The target is a TF-B3 domain-containing protein from the Paniceae grasses, possibly just one domain of it: MQVCRPVLVLRKPLVMSYLSRQQNYLGITRAEYDRCFRRPGLLTADEHGGVHGRGGLPLRALDRRGVQHRMVLAHLKKTYRLRAGWGRFLRNAGVRQDDGGHVGDVVEVWAFRSPAWGTKLGLVLLHYTKEEDAQMTMEMSSRRRRSPCRQPSRLCP

The starting design is a 63-residue minibinder: MKSPEEQAEEKLAKLTDPEAKELVERRLKFIRKDMAGDEEKKNSAISGLIGEIDEFAEAEAEE

In silico complex, binder last:
Amino acid sequence: MQVCRPVLVLRKPLVMSYLSRQQNYLGITRAEYDRCFRRPGLLTADEHGGVHGRGGLPLRALDRRGVQHRMVLAHLKKTYRLRAGWGRFLRNAGVRQDDGGHVGDVVEVWAFRSPAWGTKLGLVLLHYTKEEDAQMTMEMSSRRRRSPCRQPSRLCP
Amino acid sequence: MKSPEEQAEEKLAKLTDPEAKELVERRLKFIRKDMAGDEEKKNSAISGLIGEIDEFAEAEAEE
Repeated sequence: MQVCRPVLVLRKPLVMSYLSRQQNYLGITRAEYDRCFRRPGLLTADEHGGVHGRGGLPLRALDRRGVQHRMVLAHLKKTYRLRAGWGRFLRNAGVRQDDGGHVGDVVEVWAFRSPAWGTKLGLVLLHYTKEEDAQMTMEMSSRRRRSPCRQPSRLCP
Repeated sequence: MKSPEEQAEEKLAKLTDPEAKELVERRLKFIRKDMAGDEEKKNSAISGLIGEIDEFAEAEAEE
């Protein structure tokens, strides 16, 4: 039975290469792919094969407002890429490509399987600004501040 | 009759999986922020989210 509940897959800060209009993809290292997709069993064998096959693995992704974007998760050389709808996703999030002011913004990648989507792997991509990330970090620290311990906020992988 | 936002809060309260709860909480927060001042658009987005919450709840029940 494939698990339908959502899981946090990975969290990536935006860097200039992910903001490039020419490249137009989110980069995923082989180590991240192995740790976050392959080893946890998030992908079926057929899906993993699709990622490495011609054309990649098509996925549906929701942004933080619930708008759908078509994406492709694909292997290329030694890395993985979430591409196709990446540029549209950024535009809908108010992120201008080739604008270094967005360096350090965060994208969280969540995965789930929906019966409405034929039990295929789907994503939720949550973009938030550096300022929103800082505010969320403060809120998490406040919720844990039942003790006097000061701890640096660390976001999940 | 309950608003979409009230319905979503009730359904969120019934979820037990910590990751599902966190994702839904973040989605509601962002929808409220992004669509502040536009109640119709906010309610439409939350209605879509309710469908997702229902699927997460069904997944919990199957496990």

The site is built around target strands carrying L62, W110, F112, V124, L126 and Y128. Beside them lie loops bearing R5, P6, R64, R65, S114 and P115, and a helical stretch from E132 to R143. The binder meets this surface mainly with its second and third helices. Every structure and binding outcome here comes from computation, with no experimental measurement behind it.

## Positions 19 and 27

Binder E19 lies against target W110 and hydrogen-bonds to the backbone of L8, while binder R27 rests on target R64 and bonds to its backbone. How would binding shift if the binder took on E19->D and R27->M?

It is predicted to strengthen, and this variant becomes the running best. D19 keeps W110 but gives up the hydrogen bond. M27 settles on target V124, and binder I31 gains contact with target R65. Replacing a positive charge near target arginines with a nonpolar chain plausibly helps, though neither substitution is tested alone.

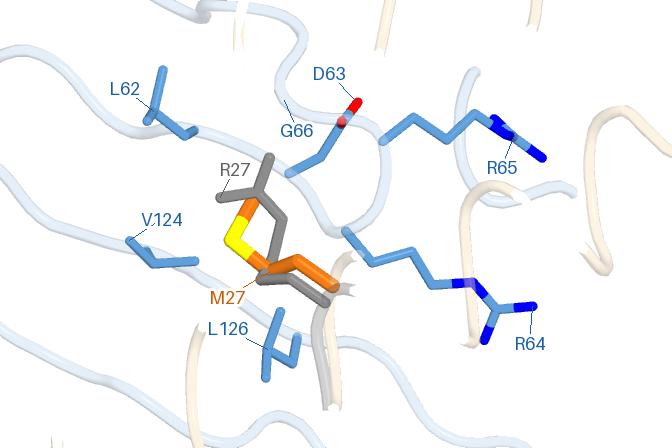
R27->M near target R64, R65 and V124, with the old side chain gray, the new one orange and target residues blue, as in all the close-ups. Only one of the repeated predictions is pictured each time, with dashes for its possible hydrogen bonds; some don't hold up in repeat predictions, and the text doesn't count them.

## Position 23

Binder L23, in the second helix, nestles among target P6, W110 and V124. How would you characterise the impact of L23->M on the bound state?

The modelled bound state is destabilised, so leucine stays. M23 reaches the same partners, but binder M27 loses V124. Branched leucine may fit this hydrophobic patch better than the longer, more flexible methionine.

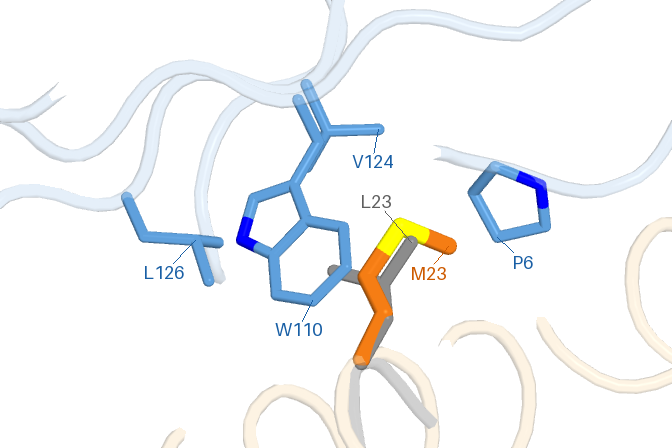
L23->M among target P6, W110, V124 and L126.

## Position 62

Binder E62, at the end of the third helix, makes no lasting contact with the target. What is the verdict on E62->A?

Neutral, by prediction, and the running best stands. A62 also stays clear of the target. Binder E55 picks up target A116 with no evident benefit, and position 62 seems to lie outside the working interface.

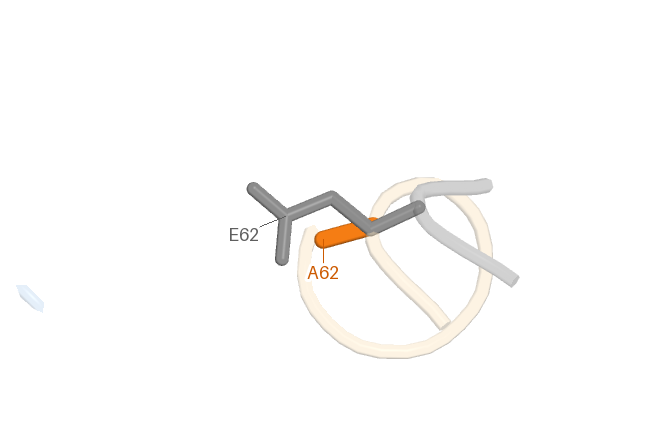
E62->A, with no target residue close enough to be drawn.

## Positions 22 and 30

In the second helix, binder E22 only grazes target M140, while binder F30 lies against target R64 and Y128. Do E22->D and F30->Q together render the binder less effective?

Yes, it is predicted to be far less effective, and the pair is dropped. The variant has no reliably modelled placement, so new contacts cannot be read. Losing an aromatic ring between an arginine and a tyrosine is a plausible cause, but aspartate, a poor helix former, may share the blame.

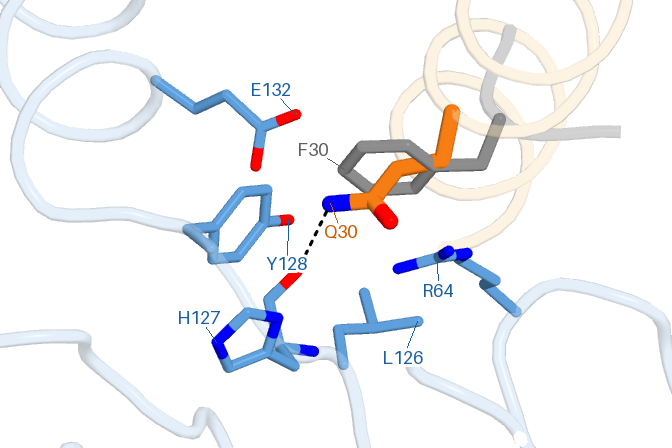
F30->Q near target R64, L126 and Y128.

## Position 52

Binder E52, in the third helix, sits against target L62. Does E52->M make the association less stable?

No, the computed association becomes more stable, and M52 joins D19 and M27 in the running best. The methionine lies against target F112, which binder F56 also touches. This single substitution probably helps by removing a charge from hydrophobic surroundings and offering the ring a pliable nonpolar partner.

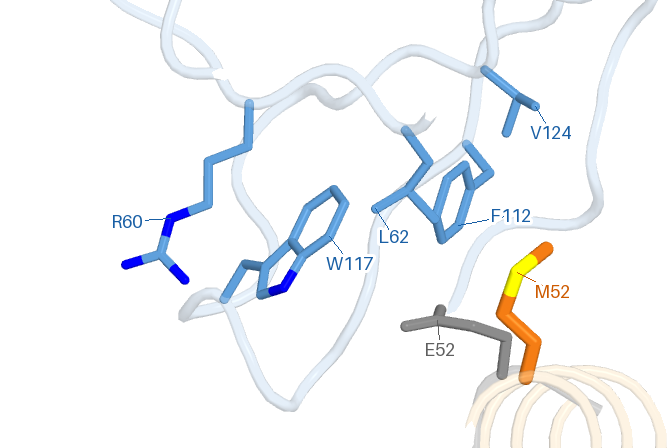
E52->M near target L62, F112 and W117.

## Positions 19 and 55

Binder D19 touches target W110. Binder E55 hydrogen-bonds to target S114 and lies along S114 and P115. Can you tell whether D19->L with E55->L affects binding?

It seems to: predicted binding weakens greatly, and neither is kept. L19 retains W110, while L55 meets F112, S114 and W117, with a backbone hydrogen bond to S114. Elsewhere, binder E22, R26 and I31 lose their respective contacts with target W110, L126 and R65. The added hydrophobic contact may come at the price of unseating the second helix, though either leucine could be responsible.

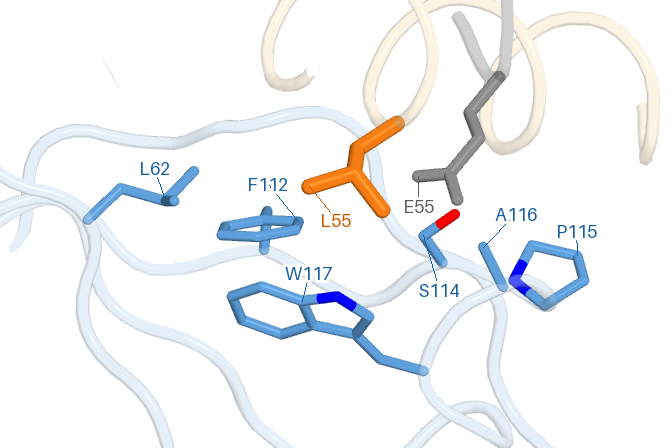
E55->L near target F112, S114, P115 and W117.

## Position 26

Binder R26, in the second helix, forms a salt bridge with target E108, hydrogen-bonds to Y128 and lies across L126 and M136, close to the like-charged R11. How would binding shift with R26->E?

It would likely weaken sharply, so arginine stays. E26 still bonds to Y128, but the E108 bridge and the contacts with L126 and M136 vanish, as does the bridge from binder K29 to target E139. Reversing the charge near E108 probably costs much more than any relief from R11 repays.

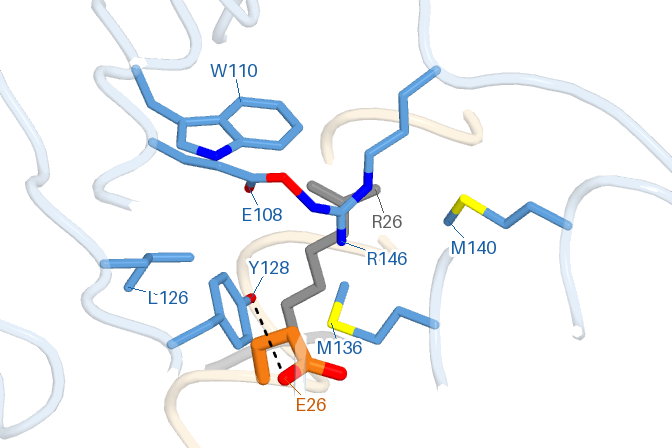
R26->E near target E108, L126, Y128 and M136.

## Position 25

Next door, binder E25 makes a salt bridge with target R143. What impact does E25->Q have on the bound state?

The modelled bound state is essentially unaltered, and E25 is retained. Q25 has no steady partner, and binder R26 loses its hydrogen bond to target Y128. The bridge appears dispensable, perhaps because water competes well for charges at the edge of an interface.

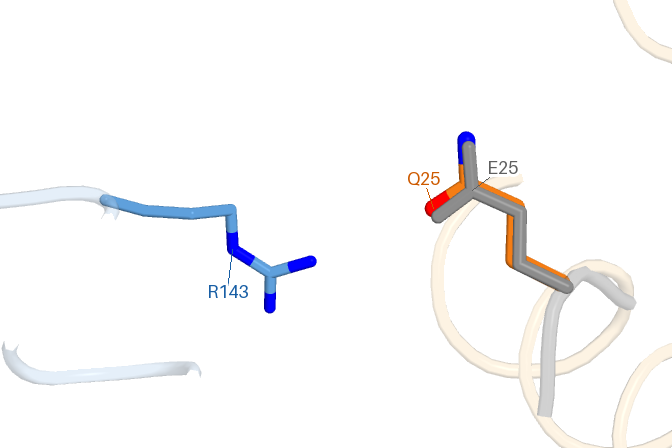
E25->Q beside target R143.

## Position 26 again

Binder R26 still pairs with target E108, bonds to Y128 and covers L126 and M136. What is the verdict on R26->K?

The prediction is neutral, and the running best is unchanged. K26 keeps the salt bridge and both nonpolar partners, but lacks the bond to Y128. Since glutamate keeps that bond and fares badly, the likely requirement is a positive charge on a long side chain.

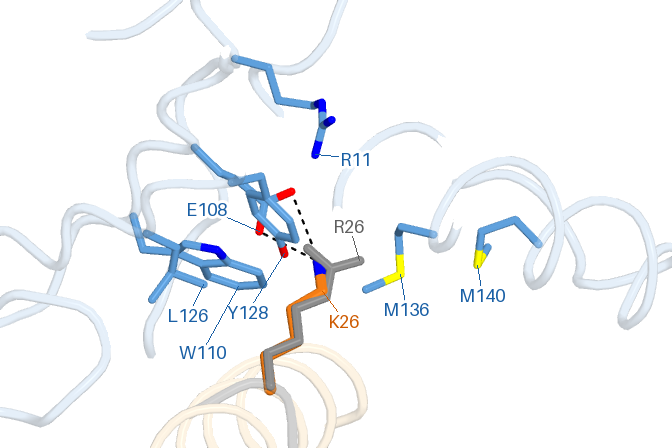
R26->K near target R11, E108, L126 and M136.

## Positions 31 and 34

Farther along the second helix, binder I31 leans on target R65, and binder D34 forms salt bridges with R64 and R65. Do I31->A and D34->W render the binder less effective?

Yes, far less effective by prediction, and both are discarded. The modelling cannot place this variant with confidence. The pair removes a nonpolar support and swaps the arginines' acidic partner for a bulky ring, and either change could undermine the hold on this loop.

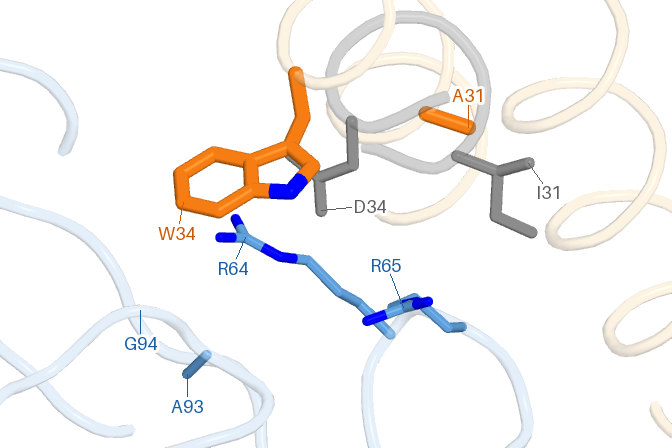
D34->W and I31->A near target R64 and R65.

## Position 59

Binder A59, in the third helix, just brushes target V3. Does A59->F make the association less stable?

No, its computed stability is about the same, and alanine remains. F59 reaches target C4 and R5, and binder F56 adds C4. The extra contact brings no clear gain, possibly because this end of the target chain is too exposed to bury a ring well.

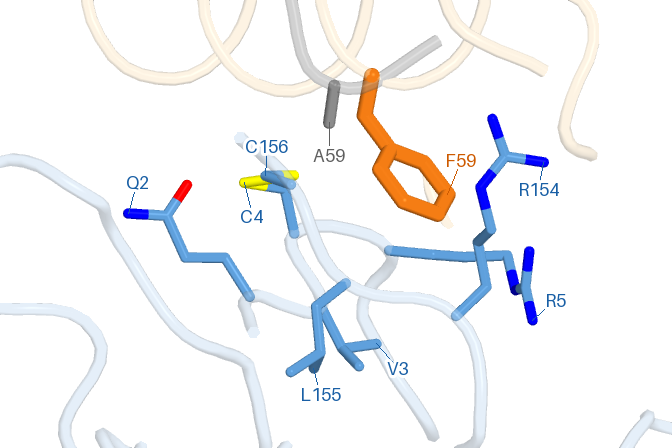
A59->F near target V3, C4 and R5.

## Positions 45 and 55

In the third helix, binder A45 has only glancing contact with target R65, while binder E55 bonds to target S114 and touches P115. Can you tell whether A45->G with E55->H affects binding?

It appears to: modelled binding becomes much weaker, and the pair is set aside. G45 remains marginal, and H55 touches S114 without the hydrogen bond or the P115 contact. Both variants replacing E55 fare badly, suggesting that glutamate suits this loop. Each carries another substitution, however, and here glycine may loosen the helix.

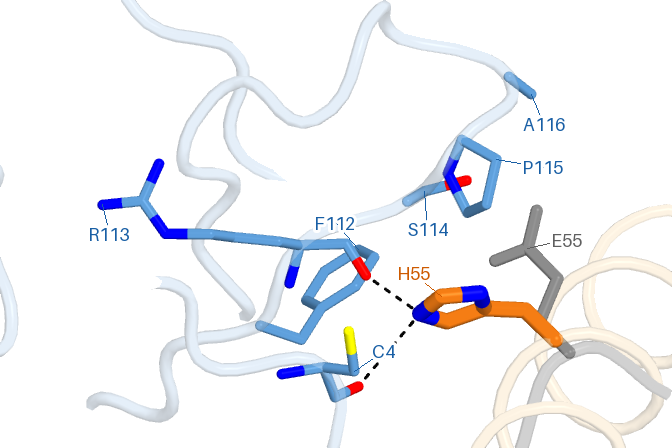
E55->H near target F112, S114 and P115.

## Positions 60 and 63

In the binder's tail, E60 has no steady partner, while E63 rests on target R5 and forms a salt bridge with it. How would binding shift with E60->A and E63->N?

It would probably not shift, so the running best holds. N63 still touches R5 without the bridge, and A60 makes a backbone hydrogen bond to it. Binder E22 also gains a bridge to target R146. These exchanges may offset one another, or the tail may simply contribute little.

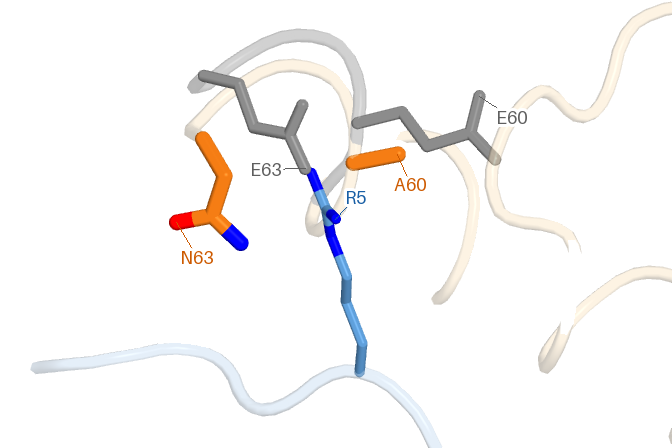
E63->N and E60->A beside target R5.

## Position 45

Binder A45 sits at the very limit of contact with target R65. How would you describe the impact of A45->L on the bound state?

It is predicted to be about as stable as before, and leucine is not adopted. L45 makes fuller contact with R65, while binder R26 loses target M136. There seems to be room for a larger side chain here, but little reward for it.

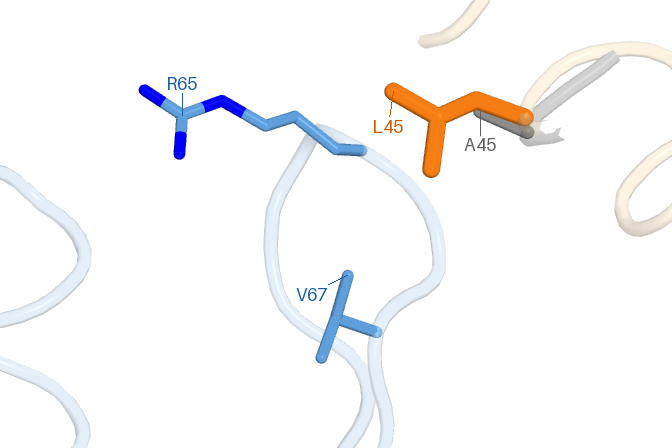
A45->L near target R65 and V67.

## Positions 23 and 56

Binder L23 contacts target P6, W110 and V124, and binder F56, from the third helix, contacts P6 and F112. What is the verdict on L23->F with F56->L?

Strongly detrimental to predicted binding, so neither is carried forward. F23 keeps the same partners, but L56 loses F112. Binder D19 and E22 both lose W110, and M27 moves from V124 to R64. The larger ring may push its helix away while the smaller leucine leaves a gap, and the two effects cannot be separated.

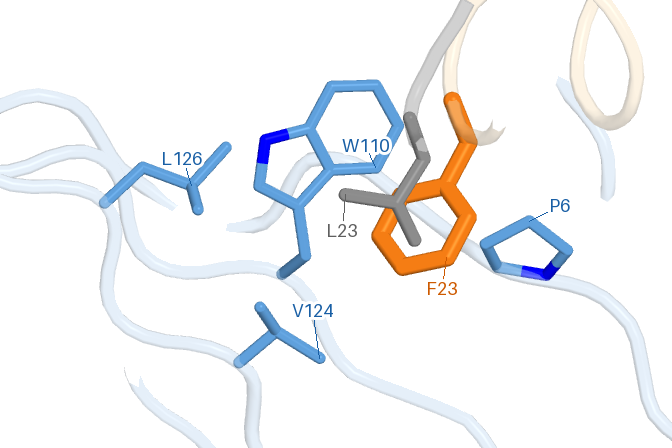
L23->F among target P6, W110, V124 and L126.

## Position 23 again

Binder L23 remains in place among target P6, W110 and V124. Does L23->A render the binder less effective?

Yes, the prediction is far poorer, and leucine is kept. No dependable bound arrangement emerges, probably because a methyl group cannot fill the space. Together with the methionine and phenylalanine variants, this suggests that both size and shape matter here.

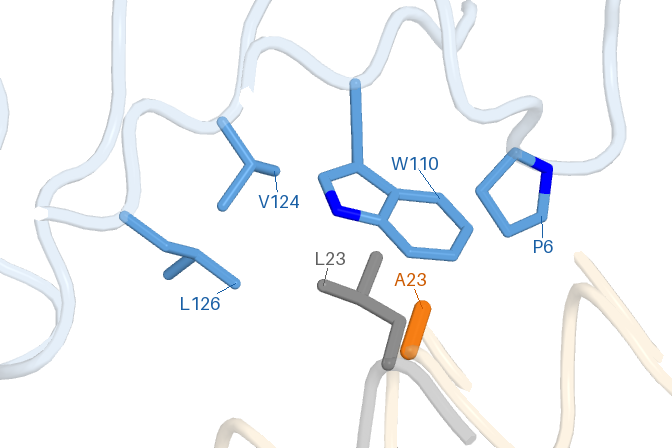
L23->A near target P6, W110, V124 and L126.

## Positions 27 and 52

Binder M27 rests on target V124, and binder M52 on target F112. Do M27->H and M52->Y make the association less stable?

Yes, the computed association becomes less stable, and both methionines stay. H27 leaves V124 to hydrogen-bond with the backbone of target D63, R64 and G66, while Y52 touches L62 and F112. Binder D17 loses its bridge to target R5. Like the original arginine, histidine turns toward the loop, hinting that nonpolar contact serves position 27 better, although the tyrosine could also explain the decline.

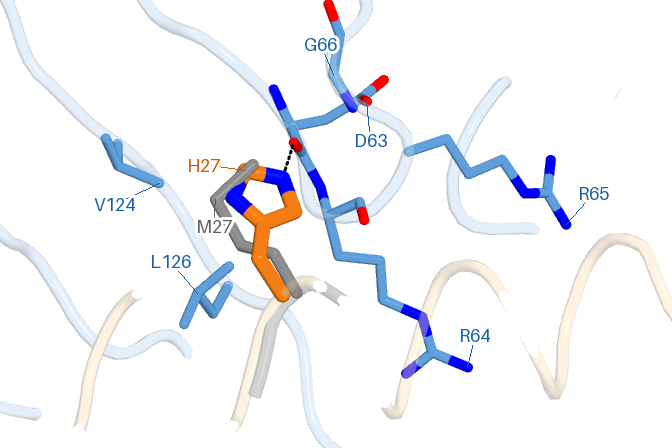
M27->H near target D63, R64, G66 and V124.

## Position 34

Binder D34 pairs its charge with target R64 and R65. Can you tell whether D34->S affects binding?

It seems to: predicted binding falls steeply, and aspartate stays. S34 scarcely reaches R65, and the salt bridges are gone. Because this substitution comes alone, it points to the acid itself as important, which also fits the result for the variant carrying W34.

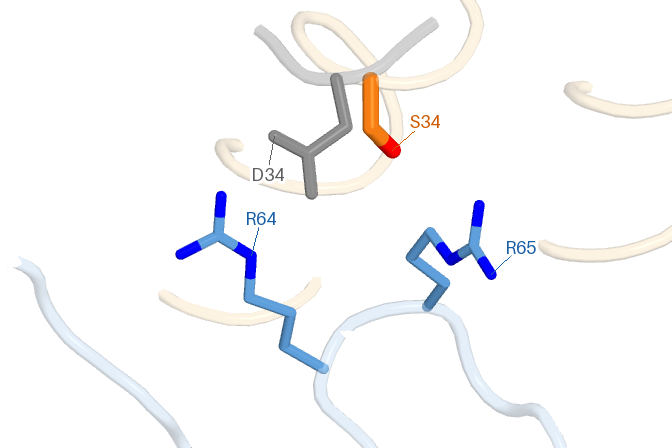
D34->S beside target R64 and R65.

## What this target wants

The best design overall carries E19->D, R27->M and E52->M. It is predicted to bind far better than the start, with a confidently modelled interface.

Its sequence is: MKSPEEQAEEKLAKLTDPDAKELVERMLKFIRKDMAGDEEKKNSAISGLIGMIDEFAEAEAEE

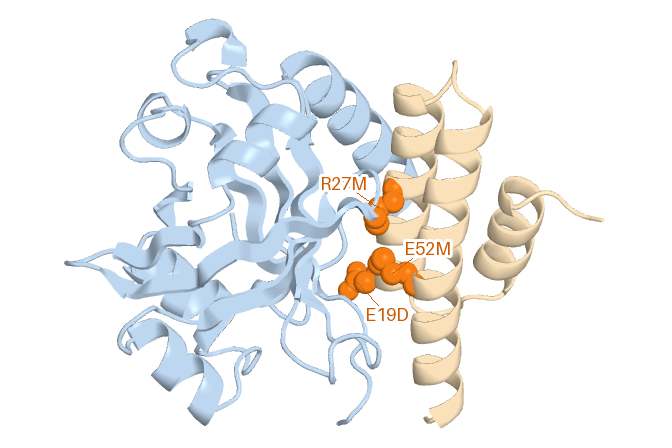
The whole final complex, with the target pale blue, the binder pale orange and side chains that differ from the start as orange spheres.

The predictions favor a well-fitted hydrophobic centre: leucine at binder position 23 against target P6, W110 and V124, and methionine at 52 against F112. Methionine at 27 against V124, phenylalanine at 30 and 56, and isoleucine at 31 also look worth keeping, though that evidence comes from paired substitutions.

Around this centre, they favor arginine or lysine at binder position 26 for target E108, and aspartate at 34 for target R64 and R65. Less certainly, they favor glutamate at 55 for target S114. Binder positions 25, 45, 59, 60, 62 and 63 tolerate change without evident gain.

The predictions argue against shrinking or reshaping L23, reversing the charge at 26, removing the acid at 34, and assuming that more contact means tighter binding.